The target was a DUF3293 domain-containing protein from Castellaniella, possibly a single domain of it, with the sequence: MPTEPRGAPPAPAASPLAQAYRAAHYRIDTDPPLVLRIGQAHPALRALAPHGGVFLTACNPRSRRLRPAANARRLRALRRAVAGLGHAWLPGRGLDPLGLWPDEPSLWIPGLSLDAGLRLARRFGQNALVWCGPDTVARLAWTARCGPAGTDGHGAHGHEAD

Its site combined a helical stretch with several loops, and was addressed by a 66-residue minibinder that began as: MTKYTYSDGSEVELSDEELKEAAELLKKAGKKLEELRKKFPDDTALSVNLAEFAIGAVVWDRDNFR

The predicted pose of the binder on its target:
């Protein structure tokens, strides 16, 4: 599903937080690392995750910074939840390539559906996740009203009713 | 206190010290952004309002851990 078709109007204004999510690099700690960038295709995912996947953190719920030990506990809880759903995971990290916003330990979860990812994101108090479908394009999905409003029903809240 | 209006219309207030911190971050981010745009010329996700990005980072840090 294309996120920015040719000839589309300019993207609406975005909050600094939304800009941070969009500009972030979502690094999967493979060897070599695979860095997902919003709006781009990642052909390496065809081998690594032929059915797509989700990039998700448990850190800093609702964008409130927690101490490293608390975030480590939350990430371990996320790993247990993912394993309980029968999914493998790889370690990853969300990074601000400009170095202004904090980075976050995260997971890449191959084969996890967008809907299951959004349920996990809500459970762990996350504003958004990154998902990739079969087209390998990395997309933000927002869990609630904190994301860009008014997208064509592809926003997490309005599209994926829970 | 100085009011800054983000591109989405929301407002935030900053002290003189916070404005100075944002200016320093803006300078560092500007250099890094130039490097990243050369390395990744097709990365449209790097199309940020840099001043707003730096101010947002200062305000977020202030509101969460100051």
């Amino acid at each position: 599903m294309p996120t920015e078709p040719r000839g589309a109007p300019p993207a609406p204004a975005a909050s600094p937080l939304a800009q941070a999510y969009r500009a972030a690099h979502y690094r999967i700690d493979t060897d070599p690392p695979l860095v997902l960038r919003i709006g781009q295709a990642h052909p390496a995912l065809r081998a690594l995750a032929p059915h797509g996947g989700v990039f998700l953190t448990a850190c800093n719920p609702r964008s409130r910074r927690l101490r490293p030990a608390a975030n480590a506990r939350r990430l371990r809880a996320l790993r247990r939840a993912v394993a309980g759903l029968g999914h493998a995971w790889l370690p990853g990290r969300g990074l601000d390539p400009l170095g202004l916003w904090p980075d976050e330990p995260s997971l890449w979860i191959p084969g996890l559906s967008l809907d299951a990812g959004l349920r996990l994101a809500r459970r762990f108090g996350q504003n958004a996740l990154v998902w990739c479908g079969p087209d390998t394009v990395a997309r933000l999905a927002w869990t609630a009203r904190c994301g860009p409003a008014g997208t064509d029903g592809h926003g997490a809240h309005g599209h994926e009713a829970d | 206190m100085t009011k800054y209006t983000y591109s989405d219309g929301s407002e935030v207030e900053l002290s003189d010290e916070e404005l100075k911190e944002a200016a320093e971050l803006l300078k560092k981010a500007g250099k890094k952004l130039e490097e990243l745009r050369k390395k990744f010329p097709d990365d449209t996700a790097l199309s940020v309002n840099l001043a707003e990005f730096a101010i947002g980072a200062v305000v977020w840090d202030r509101d969460n851990f100051r």

On the target, the helix presented P16, Q19, A20, R22 and A23, one loop offered a largely hydrophobic surface from P97 to P102, and others carried the basic R37 and R65. Structures and outcomes were computed rather than measured, each effect coming from a comparison of predicted interfaces. Every mutant was built on and compared with the best design so far, and replacements were carried forward only where stated.

The A45L/F53P mutant was predicted to bind far worse. In the binder's second helix, F53 had rested against target Q19, A20, A23, D96, L98, L100 and W101, whereas loop residue A45 only grazed the site. No reliable complex emerged. Proline may have both removed packing and distorted the helix, although leucine's share could not be separated.

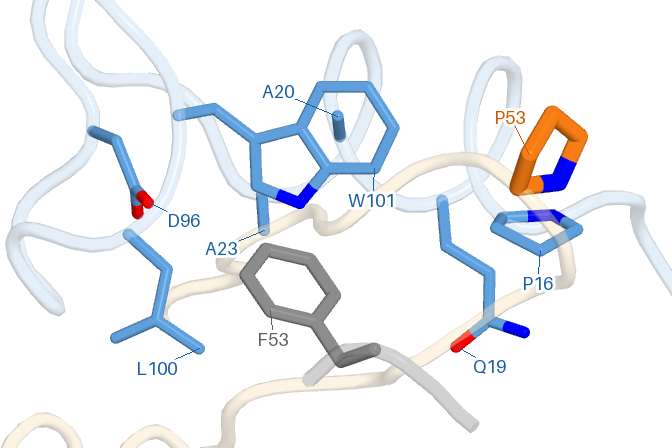
F53P laid onto the earlier pose, with the old side chain gray, the new one orange and target residues, including Q19, L100 and W101, blue. Here and below, any dashes link polar atoms that lie close in one sampled model; the description keeps to bonds found in a majority of the models.

F40N with A54V gave a likely better binder, and both were carried forward. In a binder loop, N40 hydrogen-bonded to target R37 where phenylalanine had packed against it. On the second helix, V54 settled against target L100, which alanine had scarcely reached. Either could have outweighed the contacts lost nearby, including the backbone hydrogen bond from binder F53 to target W101.

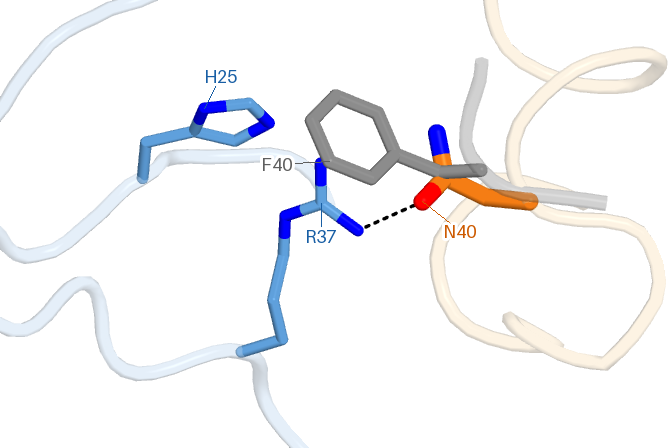
F40N beside target H25 and R37.

What D43K and D61K produced was weaker predicted binding. Binder loop residue D43 had formed a salt bridge with target R37, whereas lysine lay against target Q40. On the second helix, K61 lost aspartate's marginal contact with target R65. Placing positive charges near two arginines was plausibly unfavorable.

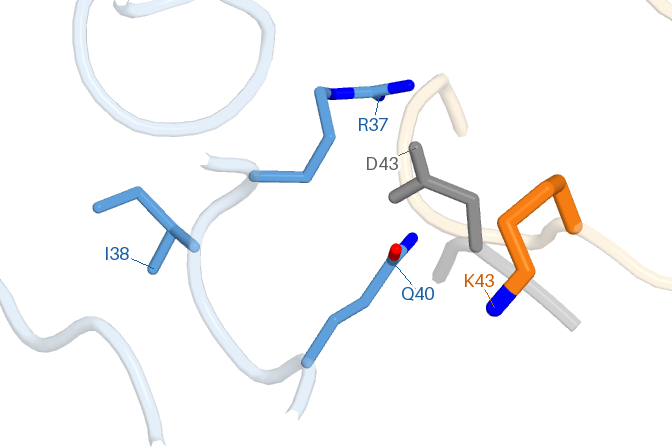
D43K with target R37, I38 and Q40.

Once Y6I and N40Y were introduced, the binder was expected to hold the target more loosely. On its first strand, I6 still met target P16, while Y40 traded the hydrogen bond to target R37 for packing against H25 and R37. Binder E52 also lost its hydrogen bond to target Q19, so the cost may have been in polar contacts.

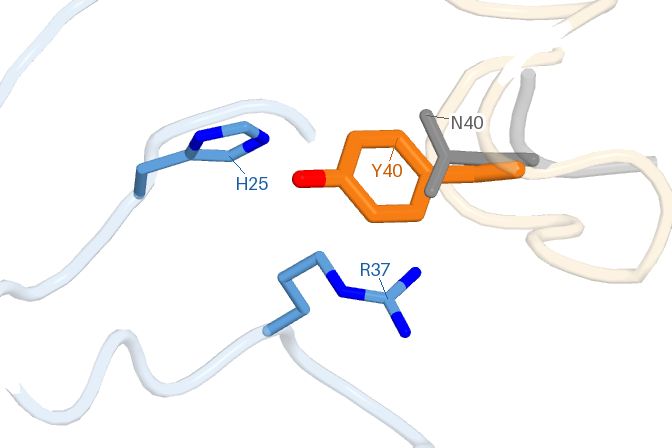
N40Y next to target H25 and R37.

The binder was changed by N49I and D61S, and a large predicted impairment followed. Its loop residue N49 had made a backbone hydrogen bond to target Q19, while D61 only brushed target R65. The mutant could not be placed with confidence, but a branched isoleucine may have disturbed the loop's conformation.

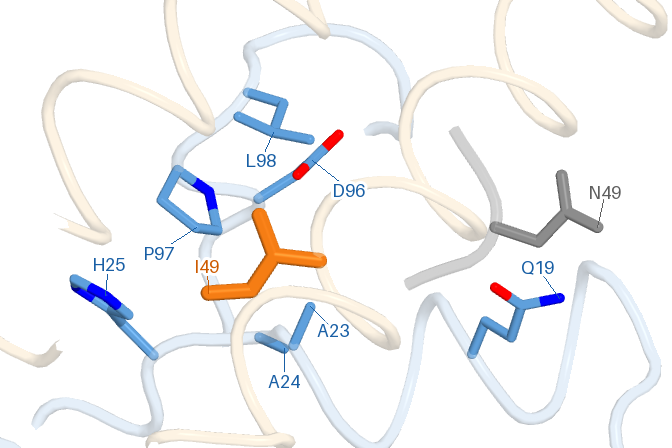
N49I laid onto the earlier pose, near target Q19, A23 and D96.

The Y6M/E52Q mutant was predicted to bind far worse. Binder M6 preserved the packing against target P16, but Q52, on the second helix, lost glutamate's hydrogen bond to target Q19. A neutral amide may have been a poorer acceptor than the carboxylate, although these modest contact changes hardly explained so large a decline.

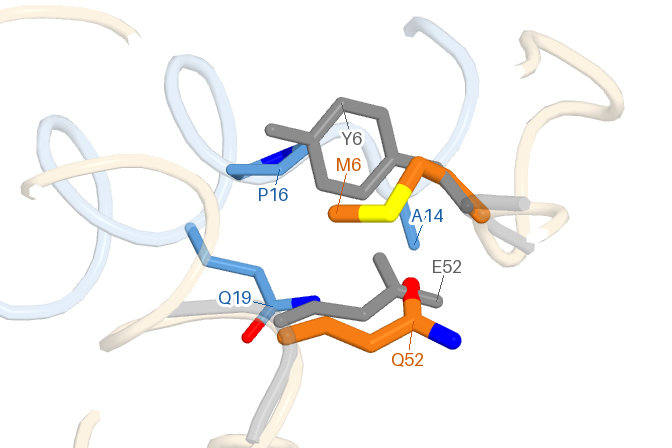
E52Q and Y6M with target A14, P16 and Q19.

A45Q with W60V made a much poorer binder in the prediction, and left its position uncertain. On the binder's second helix, W60 had hydrogen-bonded to the backbone of target S63 and lain against S63, R65, W101 and P102. Valine offered neither that reach nor a side-chain donor, a likelier cause than the change at peripheral A45.

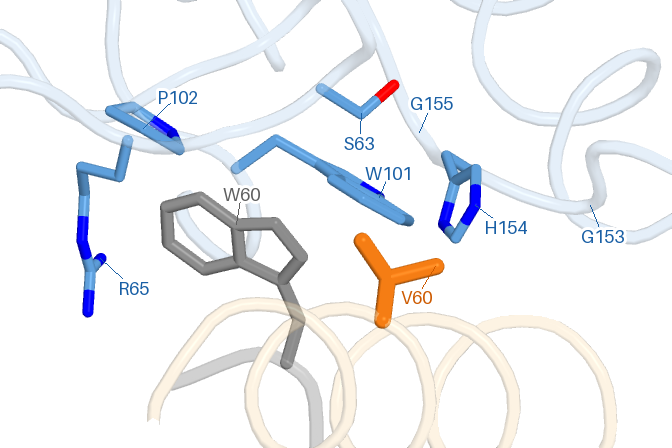
W60V among target S63, R65, W101 and P102.

What A29V and K32M produced, both in the binder's first helix, was weaker modelled binding. V29 now reached target L100, which alanine had only skimmed, and M32 lay against target L98 as lysine had. The contacts did not explain the decline.

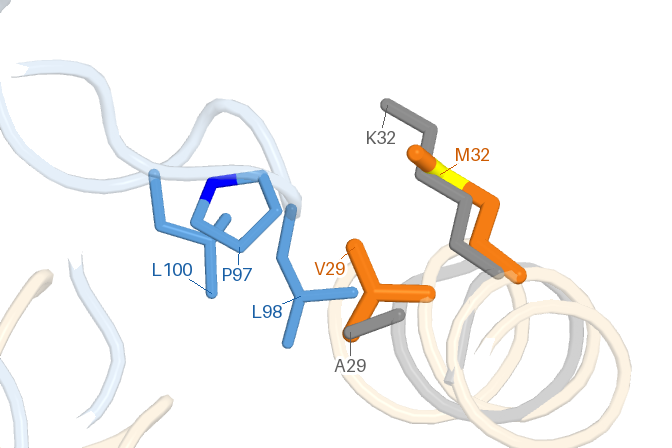
K32M and A29V near target P97, L98 and L100, with the old binder laid onto the new pose.

With N49S and A57M in place, the binder was expected to bind far more loosely. Its N49 had bonded through the backbone to target Q19, and A57, on the second helix, had fitted against target L100 and W101. No dependable pose was obtained; methionine may have been too large for that space, or serine may have altered the loop.

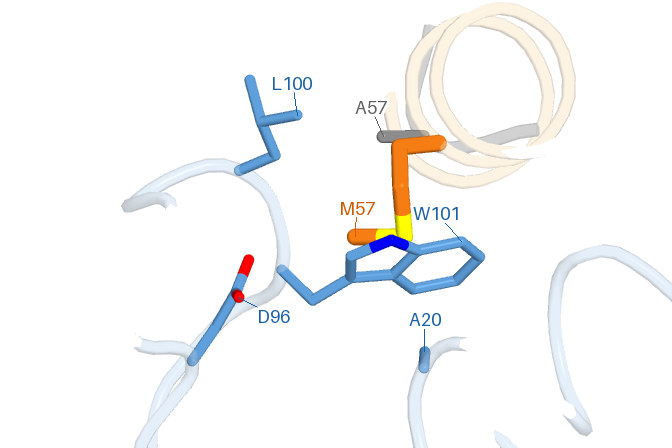
A57M laid onto the earlier pose, beside target A20, D96, L100 and W101.

The binder next received L33D and N64Y, and predicted binding suffered. On its first helix, D33 largely gave up leucine's contact with target L98, a hydrophobic neighbor presumably ill suited to a charge. On the second, Y64 lay against target R65 and R67 but lacked asparagine's hydrogen bond to the R65 backbone.

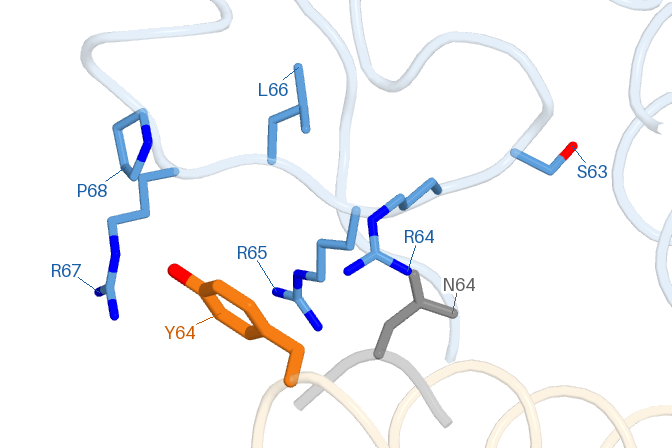
N64Y alongside target R64, R65 and R67.

The N40F/A45E mutant was predicted to bind about equally well and was not retained. Binder E45 gained a salt bridge to target R22 and packing against R22 and I38, while F40 exchanged its hydrogen bond to target R37 for contact with H25 and R37. Gains and losses may have cancelled.

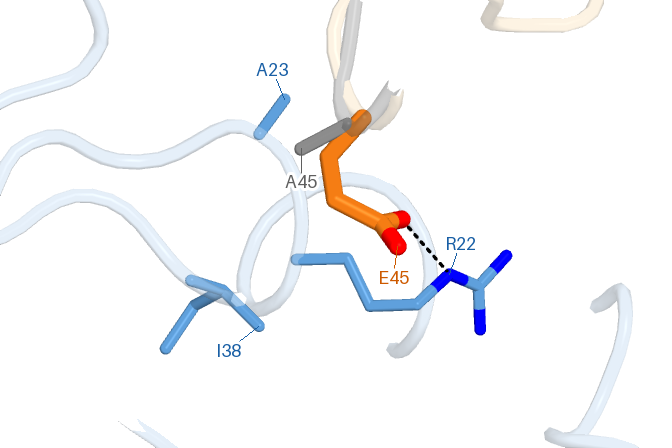
A45E with target R22, A23 and I38.

E52D with W60Y yielded a better predicted binder than the best design so far, and both were carried forward. The shorter D52 kept the hydrogen bond to target Q19. Y60 kept the bond to the backbone of target S63 and the packing against W101 and P102, though not R65. Binder T44 and F53 gained backbone hydrogen bonds to target R22 and W101, respectively, suggesting that the smaller side chains allowed a closer fit.

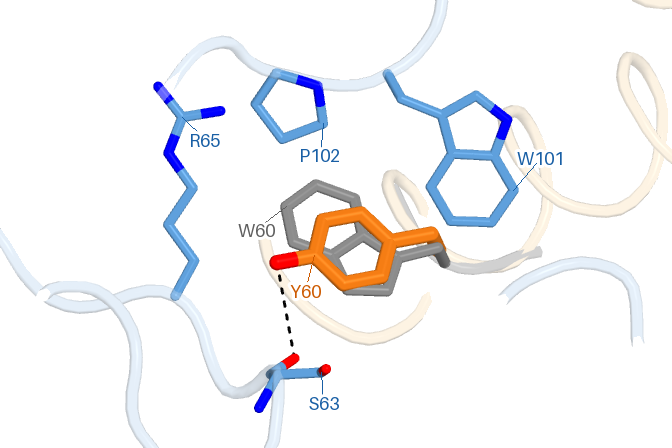
W60Y among target S63, R65, W101 and P102.

What N40Y and Y60W produced was weaker computed binding. Binder N40 by then had no stable contact, whereas Y40 met target R37, and W60 regained target R65. Added contacts thus did not account for the result, which was compatible with a preference for tyrosine at position 60 without isolating it.

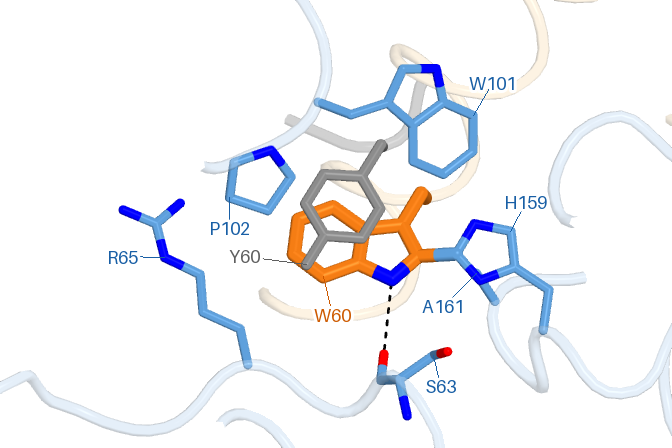
Y60W near target S63, R65, W101 and P102.

Once N40Y and F53L were made, the binder was expected to bind much as before, and neither was kept. Its L53 retained only target Q19 and A20 from phenylalanine's broad footprint. Meanwhile Y40 met target R37, and binder A29 and L33 engaged target L100 and L98, which may have compensated.

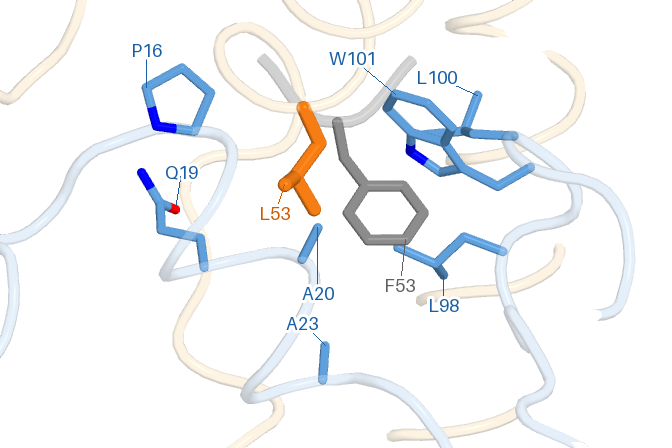
F53L with target Q19, A20, L100 and W101.

The binder was altered by L33Y and F53W, and a predicted impairment followed. Its Y33 rested on target L98, which leucine by then hardly reached. W53 gained a hydrogen bond to target D96 and packing against P97 but left Q19 and A20, so the larger ring may have fitted the target helix less well.

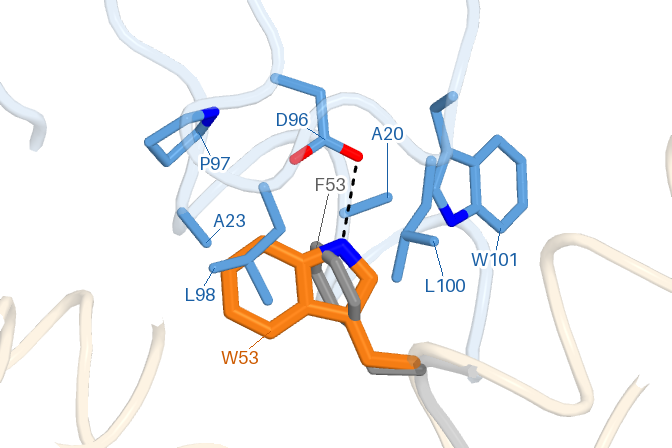
F53W beside target A20, A23, D96 and P97.

The L36F/F65N mutant bound worse in the prediction. On the binder's first helix, F36 lost leucine's packing against target P97, while near the C terminus N65 hydrogen-bonded to target R65 instead of lying against it. Binder T44 and A45 also parted from target R22. New packing by binder L46 against target A23 and P97 apparently did not make up the difference.

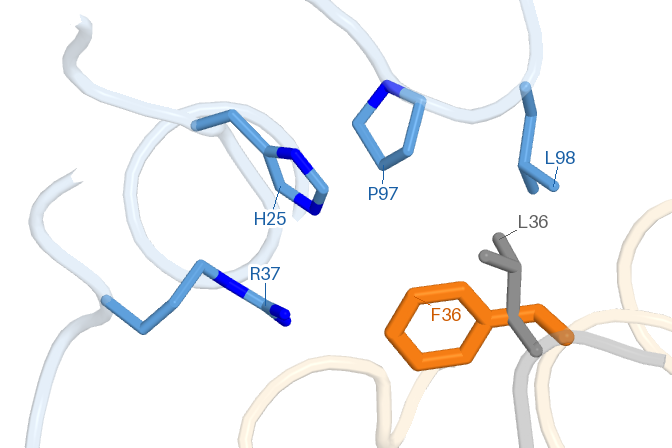
L36F with target H25, R37, P97 and L98.

L46D with G56V gave a far poorer predicted binder, with no trustworthy pose. Binder loop residue L46 had only skirted target R37, and G56, in the second helix, lay just within reach of target P16 and W101. Valine may have crowded that gap, or aspartate may have unsettled the loop.

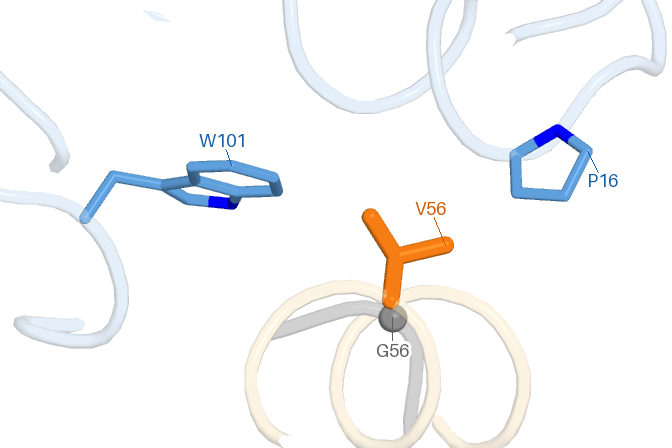
G56V laid onto the earlier pose, near target P16 and W101.

The best design overall combined F40N, E52D, A54V and W60Y, and was predicted to bind far better than the start, with a confidently modelled interface. Its sequence was: MTKYTYSDGSEVELSDEELKEAAELLKKAGKKLEELRKKNPDDTALSVNLADFVIGAVVYDRDNFR

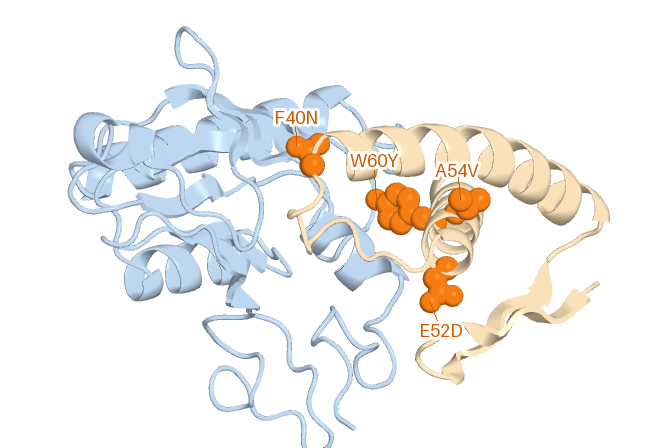
The whole final complex, with the target pale blue, the binder pale orange and the side chains that differ from the start as orange spheres.

The predictions favored an interface carried mainly by the binder's second helix. Phenylalanine at 53 spanned the target's helix and hydrophobic loop, although leucine was tolerated alongside N40Y. Compact V54 and A57 covered target L100, a carboxylate at 52 bonded to target Q19, and an aromatic hydrogen-bond donor at 60, tyrosine in the best design, reached the backbone of target S63. Around these, binder D43 paired with target R37, N49 bonded to target Q19, K32 and L36 rested on target L98 and P97, and N64 and F65 engaged target R65.

Because replacements came in pairs, individual preferences remained inferences. With that limit, the predictions argued against lysines facing the target's arginines, proline or tryptophan at binder position 53, valine at 60, added bulk at 56 or 57, and replacement of N49. Larger side chains and extra contacts did not by themselves improve predicted binding.